# Side-chain choices in a minibinder for Endonuclease VII

The target is Endonuclease VII, a DNA-cleaving enzyme. The site considered here is made of helices, loops and a little strand, and carries a mixture of charged, polar and nonpolar side chains.

Target sequence: MKCCSKCKVEKPRSEFGKDKCRPDGLYPQCHECKSNAHKESYHKVAAKRLERKYGITSEQRAEMFEAQKGCCKICGKHESEQRRALAVDHCHTTGAVRGLLCDNCNRGIGYFRDNHEVLKAAIKYLGG

Starting minibinder, 91 residues: SKEMASEEAEQAFHELSYFFPVIIADGPQDMDEEDMKEMRGLQKNFAKAFRNRQAALGEDVSEEELLEMLEEADMDELEELLKEFEKILIQ

Predicted starting complex, target first:
């Protein structure tokens, strides 16, 4: 048993990561506390950047996510089907946020420079 | 101390690794000069903290070579490097 330095709960030693730099060879916080701290830190960084670059809040992004049912606005791929969160897509000219896209769709329209006529040509090339 | 060096390396790793997924989700075309400046600062802090941790464990790691590796990596390479450092730091 080891007392977690964060939550102060006694937990089995298996609930702690290994750390050669510590006297007992274990990280002082339990896995649960480390996971929660990581989630909070990630959300803070993401929220700060959303507001700086796009002028939207985390709540506004969450509303778009729910409106899209957690899926890419173009292909319908659910966020859980990839390793990264859905990207915020915006118009490079006006700054207006258009929606949330999976990694492939976001990169794809970026490579075509949002060019509608080129995208139409690509559809025709593929037989559609 | 070893404990202090370990905490500093883990903190610097987390700061770099939290910033990276946010940037990659937007795509490299949306990375502005402020993003680039922040990324380089985080890379410098991590290289120093990681070298200090390894030195406390008796391992000789070049801070300059580590920083060069991080700075020259493209986004895919950096993601792979971060996974390798996670294995070392977060067991």
């Amino acid at each position: 048993m080891k007392c977690c330095s964060k939550c102060k709960v006694e937990k089995p030693r298996s609930e702690f990561g290994k750390d050669k730099c510590r006297p007992d060879g274990l990280y002082p916080q339990c896995h649960e506390c480390k996971s929660n701290a990581h989630k909070e830190s990630y959300h803070k960084v993401a929220a700060k950047r959303l507001e700086r670059k796009y002028g939207i809040t985390s709540e506004q992004r969450a509303e778009m996510f729910e409106a899209q049912k957690g899926c890419c606005k173009i292909c319908g791929k659910h966020e859980s089907e990839q390793r990264r969160a859905l990207a915020v897509d915006h118009c490079h000219t006006t700054g207006a946020v258009r929606g949330l896209l999976c990694d492939n769709c976001n990169r794809g329209i970026g490579y075509f420079r949002d060019n509608h006529e080129v995208l139409k040509a690509a559809i025709k090339y593929l037989g559609g | 101390s070893k404990e202090m060096a370990s905490e500093e390396a883990e903190q610097a790793f987390h700061e770099l690794s939290y910033f990276f997924p946010v940037i990659i989700a937007d795509g490299p075309q949306d990375m502005d000069e402020e993003d680039m400046k922040e990324m380089r600062g985080l890379q410098k802090n991590f290289a120093k903290a990681f070298r200090n941790r390894q030195a406390a464990l008796g391992e000789d790691v070049s801070e300059e070579e580590l920083l060069e590796m991080l700075e020259e990596a493209d986004m895919d390479e950096l993601e792979e490097l971060l996974k390798e450092f996670e294995k070392i730091l977060i067991q």

Every structure and binding outcome below is a computational prediction, and none comes from an experiment. Each variant makes one substitution in the binder and is compared with the parent, meaning the best design up to that point.

## 1. p.Asp30Asn

Problem: What follows when p.Asp30Asn turns an acid in a binder loop into a neutral amide?

Solution: The variant is predicted to bind better and becomes the parent. The starting design cannot be placed reliably on the target, whereas Asn30 now makes a backbone hydrogen bond to target Lys53. Without a dependable earlier pose, the amide's own contribution is unclear.

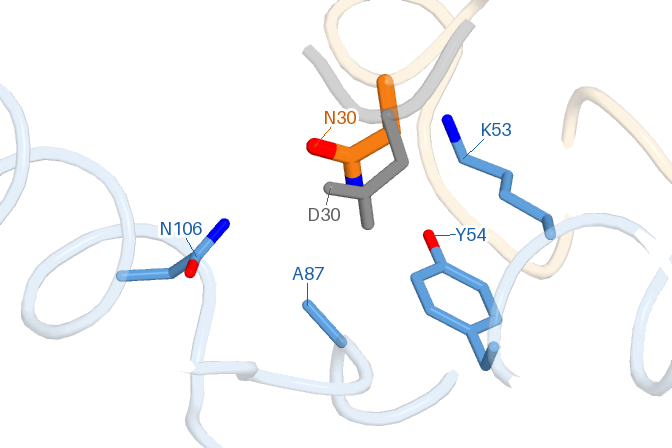
Position 30 in p.Asp30Asn near target Lys53, Tyr54 and Asn106, with the old binder laid onto the new pose (old side chain gray, new orange, target residues blue). Throughout, dashed lines are the polar contacts of just the one model drawn; the discussion ignores those that don't recur across predictions.

## 2. p.Pro21Glu

Problem: How does p.Pro21Glu, within the binder's first helix, affect the design?

Solution: It is predicted to strengthen binding greatly and is kept. Both proline and glutamate rest against target Tyr42, but nearby binder Tyr18 gains a hydrogen bond to target His38 and contact with Val45. Proline lacks the backbone NH that helical hydrogen bonding needs, so replacing it probably lets this stretch sit better against the target.

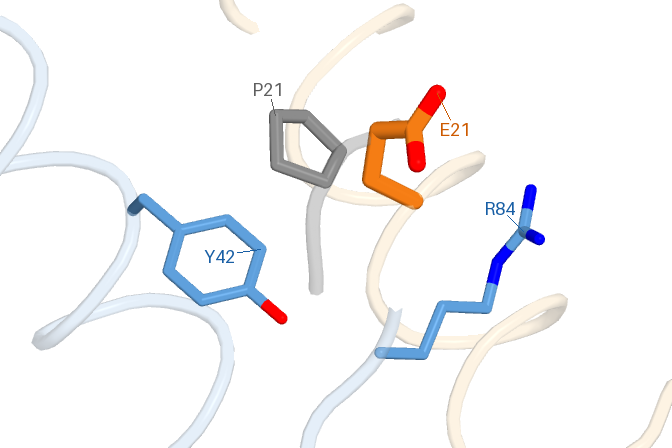
The p.Pro21Glu substitution beside target Tyr42 and Arg84.

## 3. p.Ile90Asn

Problem: At the end of the binder's fourth helix, p.Ile90Asn trades a hydrophobic residue for a polar one. Does it matter?

Solution: This is a better predicted binder, and Asn90 carries forward. Ile90 only grazes target Lys34, and Asn90 only grazes Lys18 and Lys34. The benefit may arise elsewhere: binder Gln91 forms a main-chain hydrogen bond with the backbone of target Lys20, a residue that binder Leu57 now also meets.

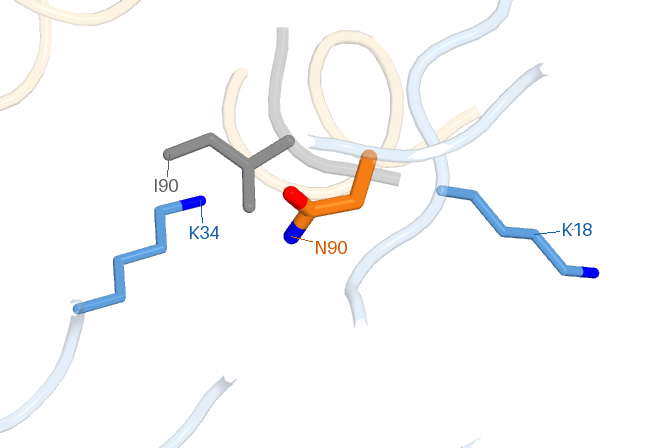
The p.Ile90Asn substitution with target Lys18 and Lys34.

## 4. p.Leu57Asp

Problem: What does p.Leu57Asp do in the binder's second helix?

Solution: It is predicted to weaken binding, so leucine stays. Leu57 lies against target Lys20 and Cys21, while Asp57 finds no lasting partner. Binder Ser6 and Arg53 also lose touch with Cys21, and Ser6 gives up its hydrogen bond to target Asp19. A short, charged side chain seems unable to supply the nonpolar cover that holds this loop against the binder.

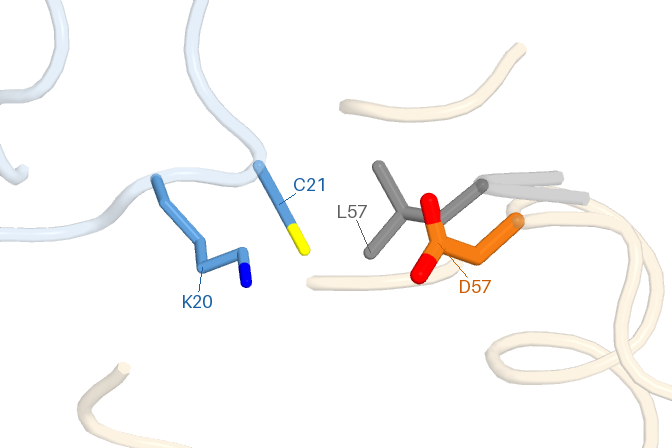
Target Lys20 and Cys21 next to p.Leu57Asp.

## 5. p.Ile23Glu

Problem: With p.Ile23Glu, the binder's first helix takes on another acid. How does the variant fare?

Solution: It is a far poorer predicted binder and is dropped. Glu23 keeps isoleucine's contact with target Arg49 and adds a salt bridge to it, while binder Asp35 pairs with target Lys53. However, binder Tyr18 loses its hold on target His38, Tyr42 and Val45, and binder Lys83 comes near the similarly charged target Arg83. The new ion pairs may come at the price of shifting the helix.

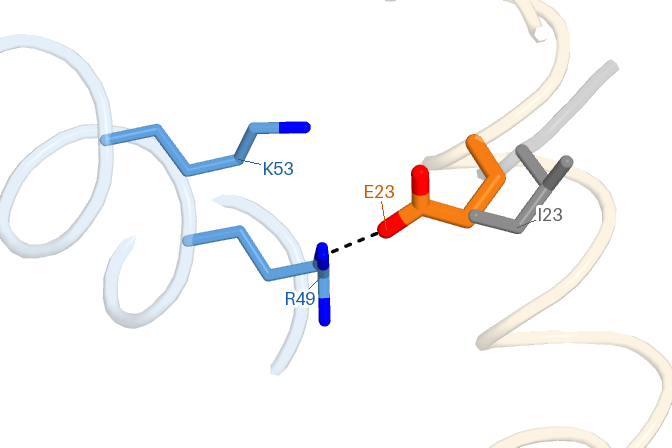
The p.Ile23Glu substitution near target Arg49 and Lys53.

## 6. p.Phe19Tyr

Problem: What comes of adding a ring hydroxyl to the binder's first helix through p.Phe19Tyr?

Solution: Predicted binding is essentially unchanged, and Phe19 remains. Either ring leans on target Val45, and tyrosine also reaches Arg49. That extra contact apparently adds little to what the ring already provides.

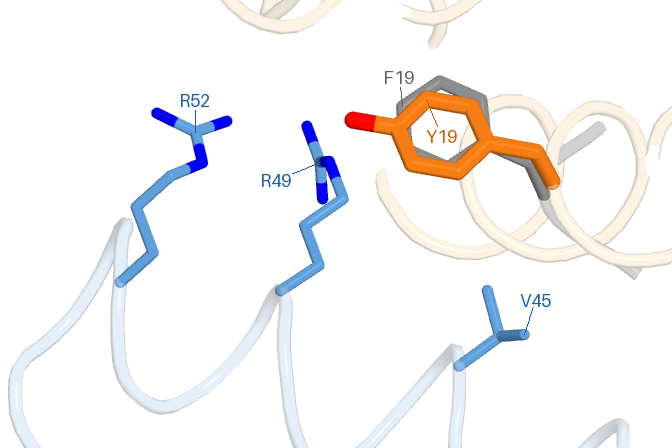
Target Val45, Arg49 and Arg52 around p.Phe19Tyr.

## 7. p.Gln29Glu

Problem: In a binder loop, p.Gln29Glu adds negative charge with little change in shape. What is the effect?

Solution: The variant is predicted to bind about as well as the parent and is not kept. Gln29 brushes target Asn106 and Arg107, whereas Glu29 forms salt bridges with Arg84 and Arg107. Binder Ile24 meanwhile loses its contact with Arg84, so the gain and loss may cancel.

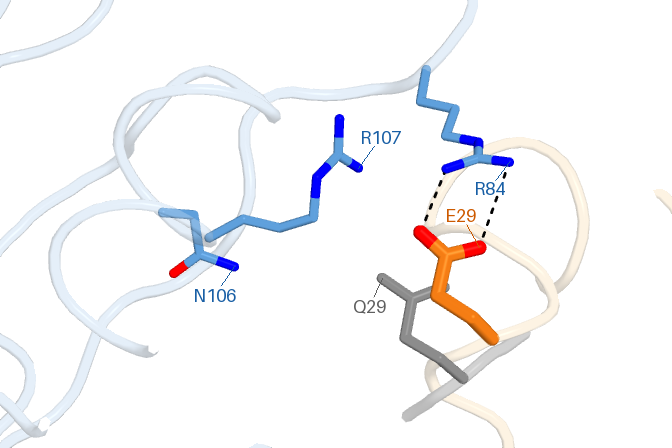
The p.Gln29Glu substitution among target Arg84, Asn106 and Arg107.

## 8. p.Tyr18Thr

Problem: How does the design respond when p.Tyr18Thr puts a small, branched residue in the binder's first helix?

Solution: Predicted binding holds roughly level, and the parent keeps Tyr18. Threonine still touches target Ser41, Tyr42 and Val45 but no longer meets or hydrogen-bonds to His38. Binder Phe19 parts from target Val45, and binder Val22 from target Arg49. New hydrogen bonds, from binder His14 to target Ser41 and binder Glu21 to target His38, plausibly compensate.

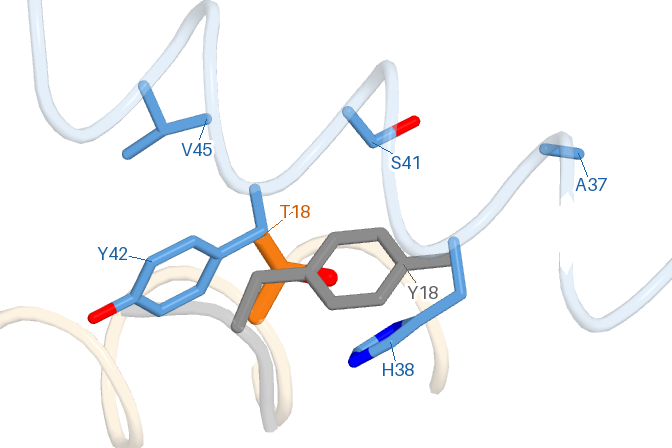
The p.Tyr18Thr substitution with target His38, Ser41, Tyr42 and Val45.

## 9. p.Glu7Val

Problem: Early in the binder's first helix, p.Glu7Val replaces an acid with a nonpolar residue. What results?

Solution: The substitution is predicted to diminish binding, so Glu7 is retained. Glutamate forms a salt bridge with target Arg22, which valine hardly reaches. Losing that charge pair is the likely cost, and valine's lower preference for helices may add to it.

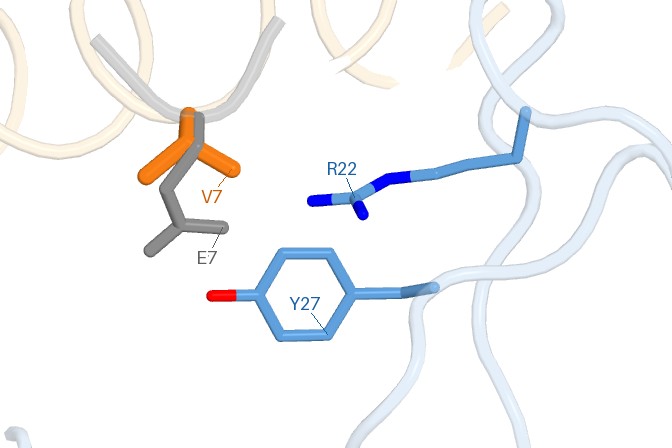
Target Arg22 and Tyr27 beside p.Glu7Val.

## 10. p.Ile24Tyr

Problem: What happens when p.Ile24Tyr places an aromatic ring late in the binder's first helix?

Solution: There is no appreciable change in predicted binding, and the parent stands. Tyr24 lies against target Arg84, as isoleucine does, and adds a backbone hydrogen bond to Arg107. Binder Ala25 also meets Arg84, and binder Asp26 gains a backbone hydrogen bond to target Asn106. The contacts do not explain why these additions bring no benefit.

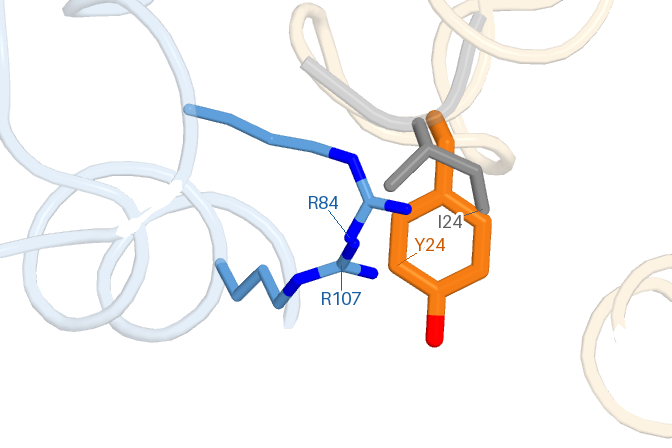
The p.Ile24Tyr substitution near target Arg84 and Arg107.

## 11. p.Lys2Met

Problem: Does removing a positive charge near the binder's amino terminus, with p.Lys2Met, make a difference?

Solution: The two designs are comparable predicted binders, so Lys2 stays. Both side chains sit against target Cys21. The hydrocarbon stem of lysine probably offers much the same surface as methionine.

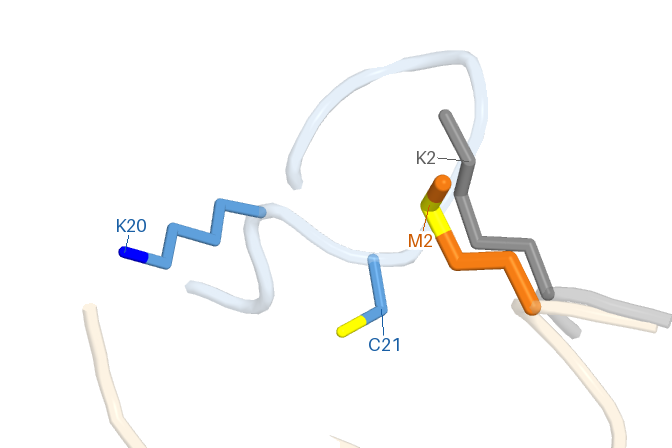
Target Lys20 and Cys21 alongside p.Lys2Met.

## 12. p.Glu21Met

Problem: Back in the binder's first helix, how does the uncharged side chain of p.Glu21Met compare?

Solution: It leaves predicted binding about where it was, and Glu21 is retained. Methionine contacts target Tyr42, as glutamate and proline do. This suggests that the large gain in variant 2 owes more to removing proline than to adding charge.

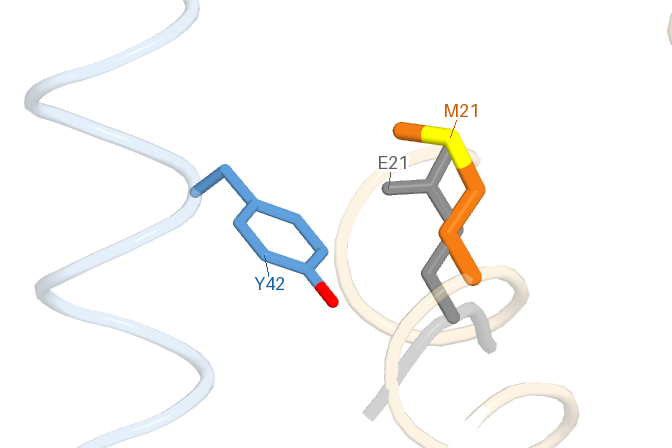
The p.Glu21Met substitution next to target Tyr42.

## 13. p.Ile24Met

Problem: With p.Ile24Met, a branched side chain in the binder's first helix becomes an unbranched one. What is the outcome?

Solution: The change is predicted to boost binding, making this the new parent. Met24 preserves the contact with target Arg84, binder Ala25 joins it, and binder Asp26 makes a backbone hydrogen bond to target Asn106. Tyrosine brings those same neighboring contacts without a benefit, so they cannot be the whole explanation. Flexible, helix-friendly methionine may fit along the arginine more comfortably than isoleucine or tyrosine.

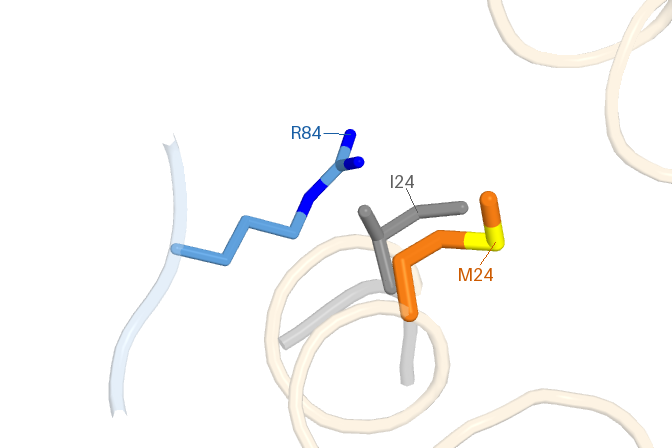
Target Arg84 beside p.Ile24Met.

## 14. p.Val22Gln

Problem: What is the consequence of p.Val22Gln, which gives the binder's first helix a longer, polar side chain?

Solution: The variant is predicted to bind far worse and is set aside. Val22 nestles among target Tyr42, Val45, Ala46 and Arg49, while glutamine keeps only Tyr42 and Ala46. Binder Phe19 slips from Val45 to Arg49, and binder Ile23 and Asp35 lose their packing against Arg49, although Asp35 gains a salt bridge with target Lys53. The amide probably suits this snug, largely nonpolar patch in neither size nor polarity.

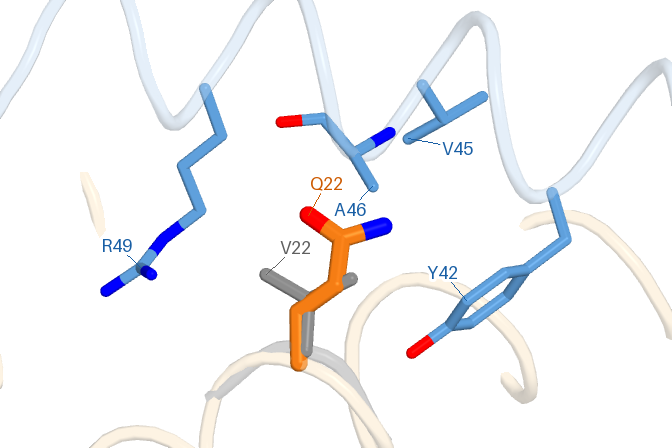
The p.Val22Gln substitution amid target Tyr42, Val45, Ala46 and Arg49.

## 15. p.Glu10His

Problem: How does exchanging a carboxylate for an imidazole, through p.Glu10His in the binder's first helix, play out?

Solution: The effect on predicted binding is about neutral, and Glu10 stays. Histidine maintains the contact with target Tyr27 but forfeits the salt bridge to Lys34. A new hydrogen bond from binder Glu7 to Tyr27 may make up the difference.

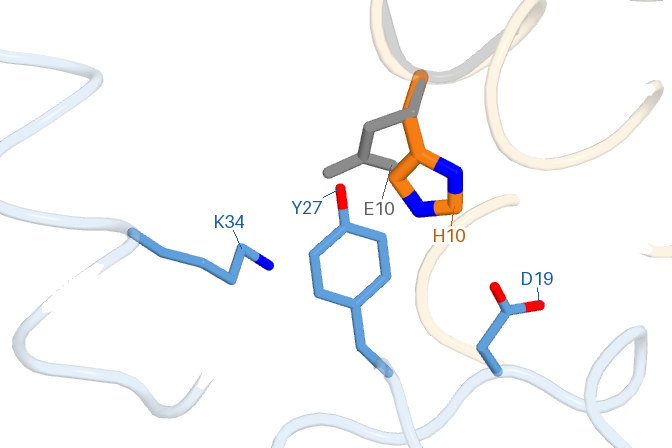
Target Asp19, Tyr27 and Lys34 around p.Glu10His.

## 16. p.Met24Arg

Problem: What does a positive charge late in the binder's first helix do, as introduced by p.Met24Arg?

Solution: It yields a poorer predicted binder, so Met24 remains. Arg24 makes a backbone hydrogen bond to target Arg84 in place of methionine's packing. Binder Glu21 loses its salt bridge to Arg84, Ala25 its contact there, and Asp26 its backbone hydrogen bond to target Asn106. Repulsion between the arginines plausibly loosens this region.

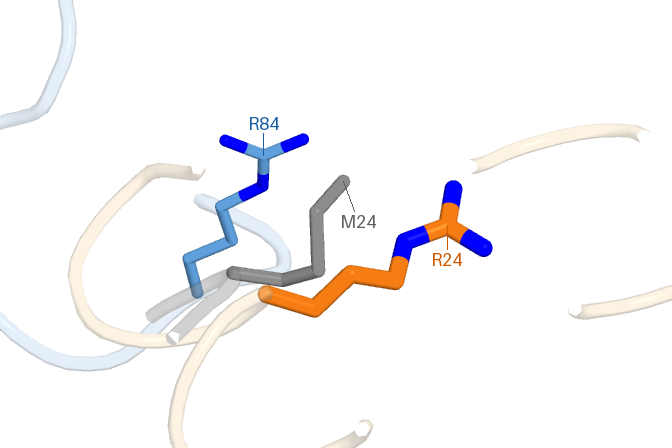
The p.Met24Arg substitution with target Arg84.

## What the target wants from a binder

The best design is variant 13, which combines p.Asp30Asn, p.Pro21Glu, p.Ile90Asn and p.Ile24Met and is predicted to bind far better than the start.

Final sequence: SKEMASEEAEQAFHELSYFFEVIMADGPQNMDEEDMKEMRGLQKNFAKAFRNRQAALGEDVSEEELLEMLEEADMDELEELLKEFEKILNQ

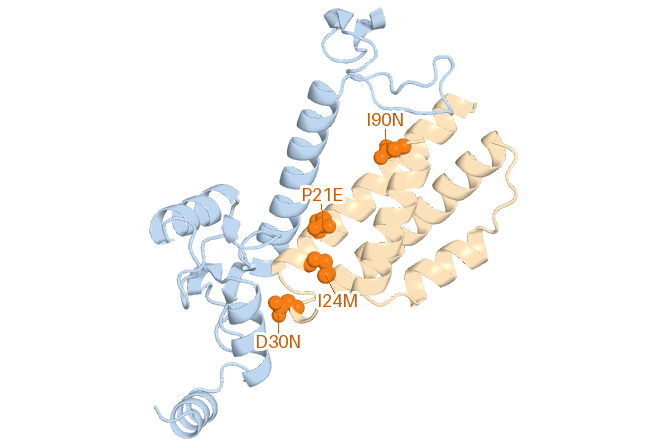
The whole final complex, with the target pale blue, the binder pale orange and the side chains that differ from the start as orange spheres.

The predictions favor a proline-free first helix that carries most of the interface. At its core, compact, nonpolar Val22 meets target Tyr42, Val45, Ala46 and Arg49, with hydrophobic Ile23 beside it. At position 24, flexible, uncharged methionine is the best of the residues tried against target Arg84. Binder positions 2, 10, 18, 19 and 29 tolerate the alternatives tried, and position 21 accepts glutamate or methionine.

Around this core, the modelled binder sets acids against basic target residues: Glu7 with Arg22, Asp26 and Asp35 with Arg49, Asp32 with Arg52 and Lys53, and Glu79 with Arg83 and Arg84. Of these acids, only Glu7 is tested by substitution. The predictions also favor nonpolar Leu57 against target Cys21, and asparagine at binder positions 30 and 90.

They disfavor proline at 21, a longer polar residue at 22, an acid at 23 or 57, a positive charge at 24 and loss of the acid at 7. Even on this basic surface, an added salt bridge is not expected to help when it displaces existing packing.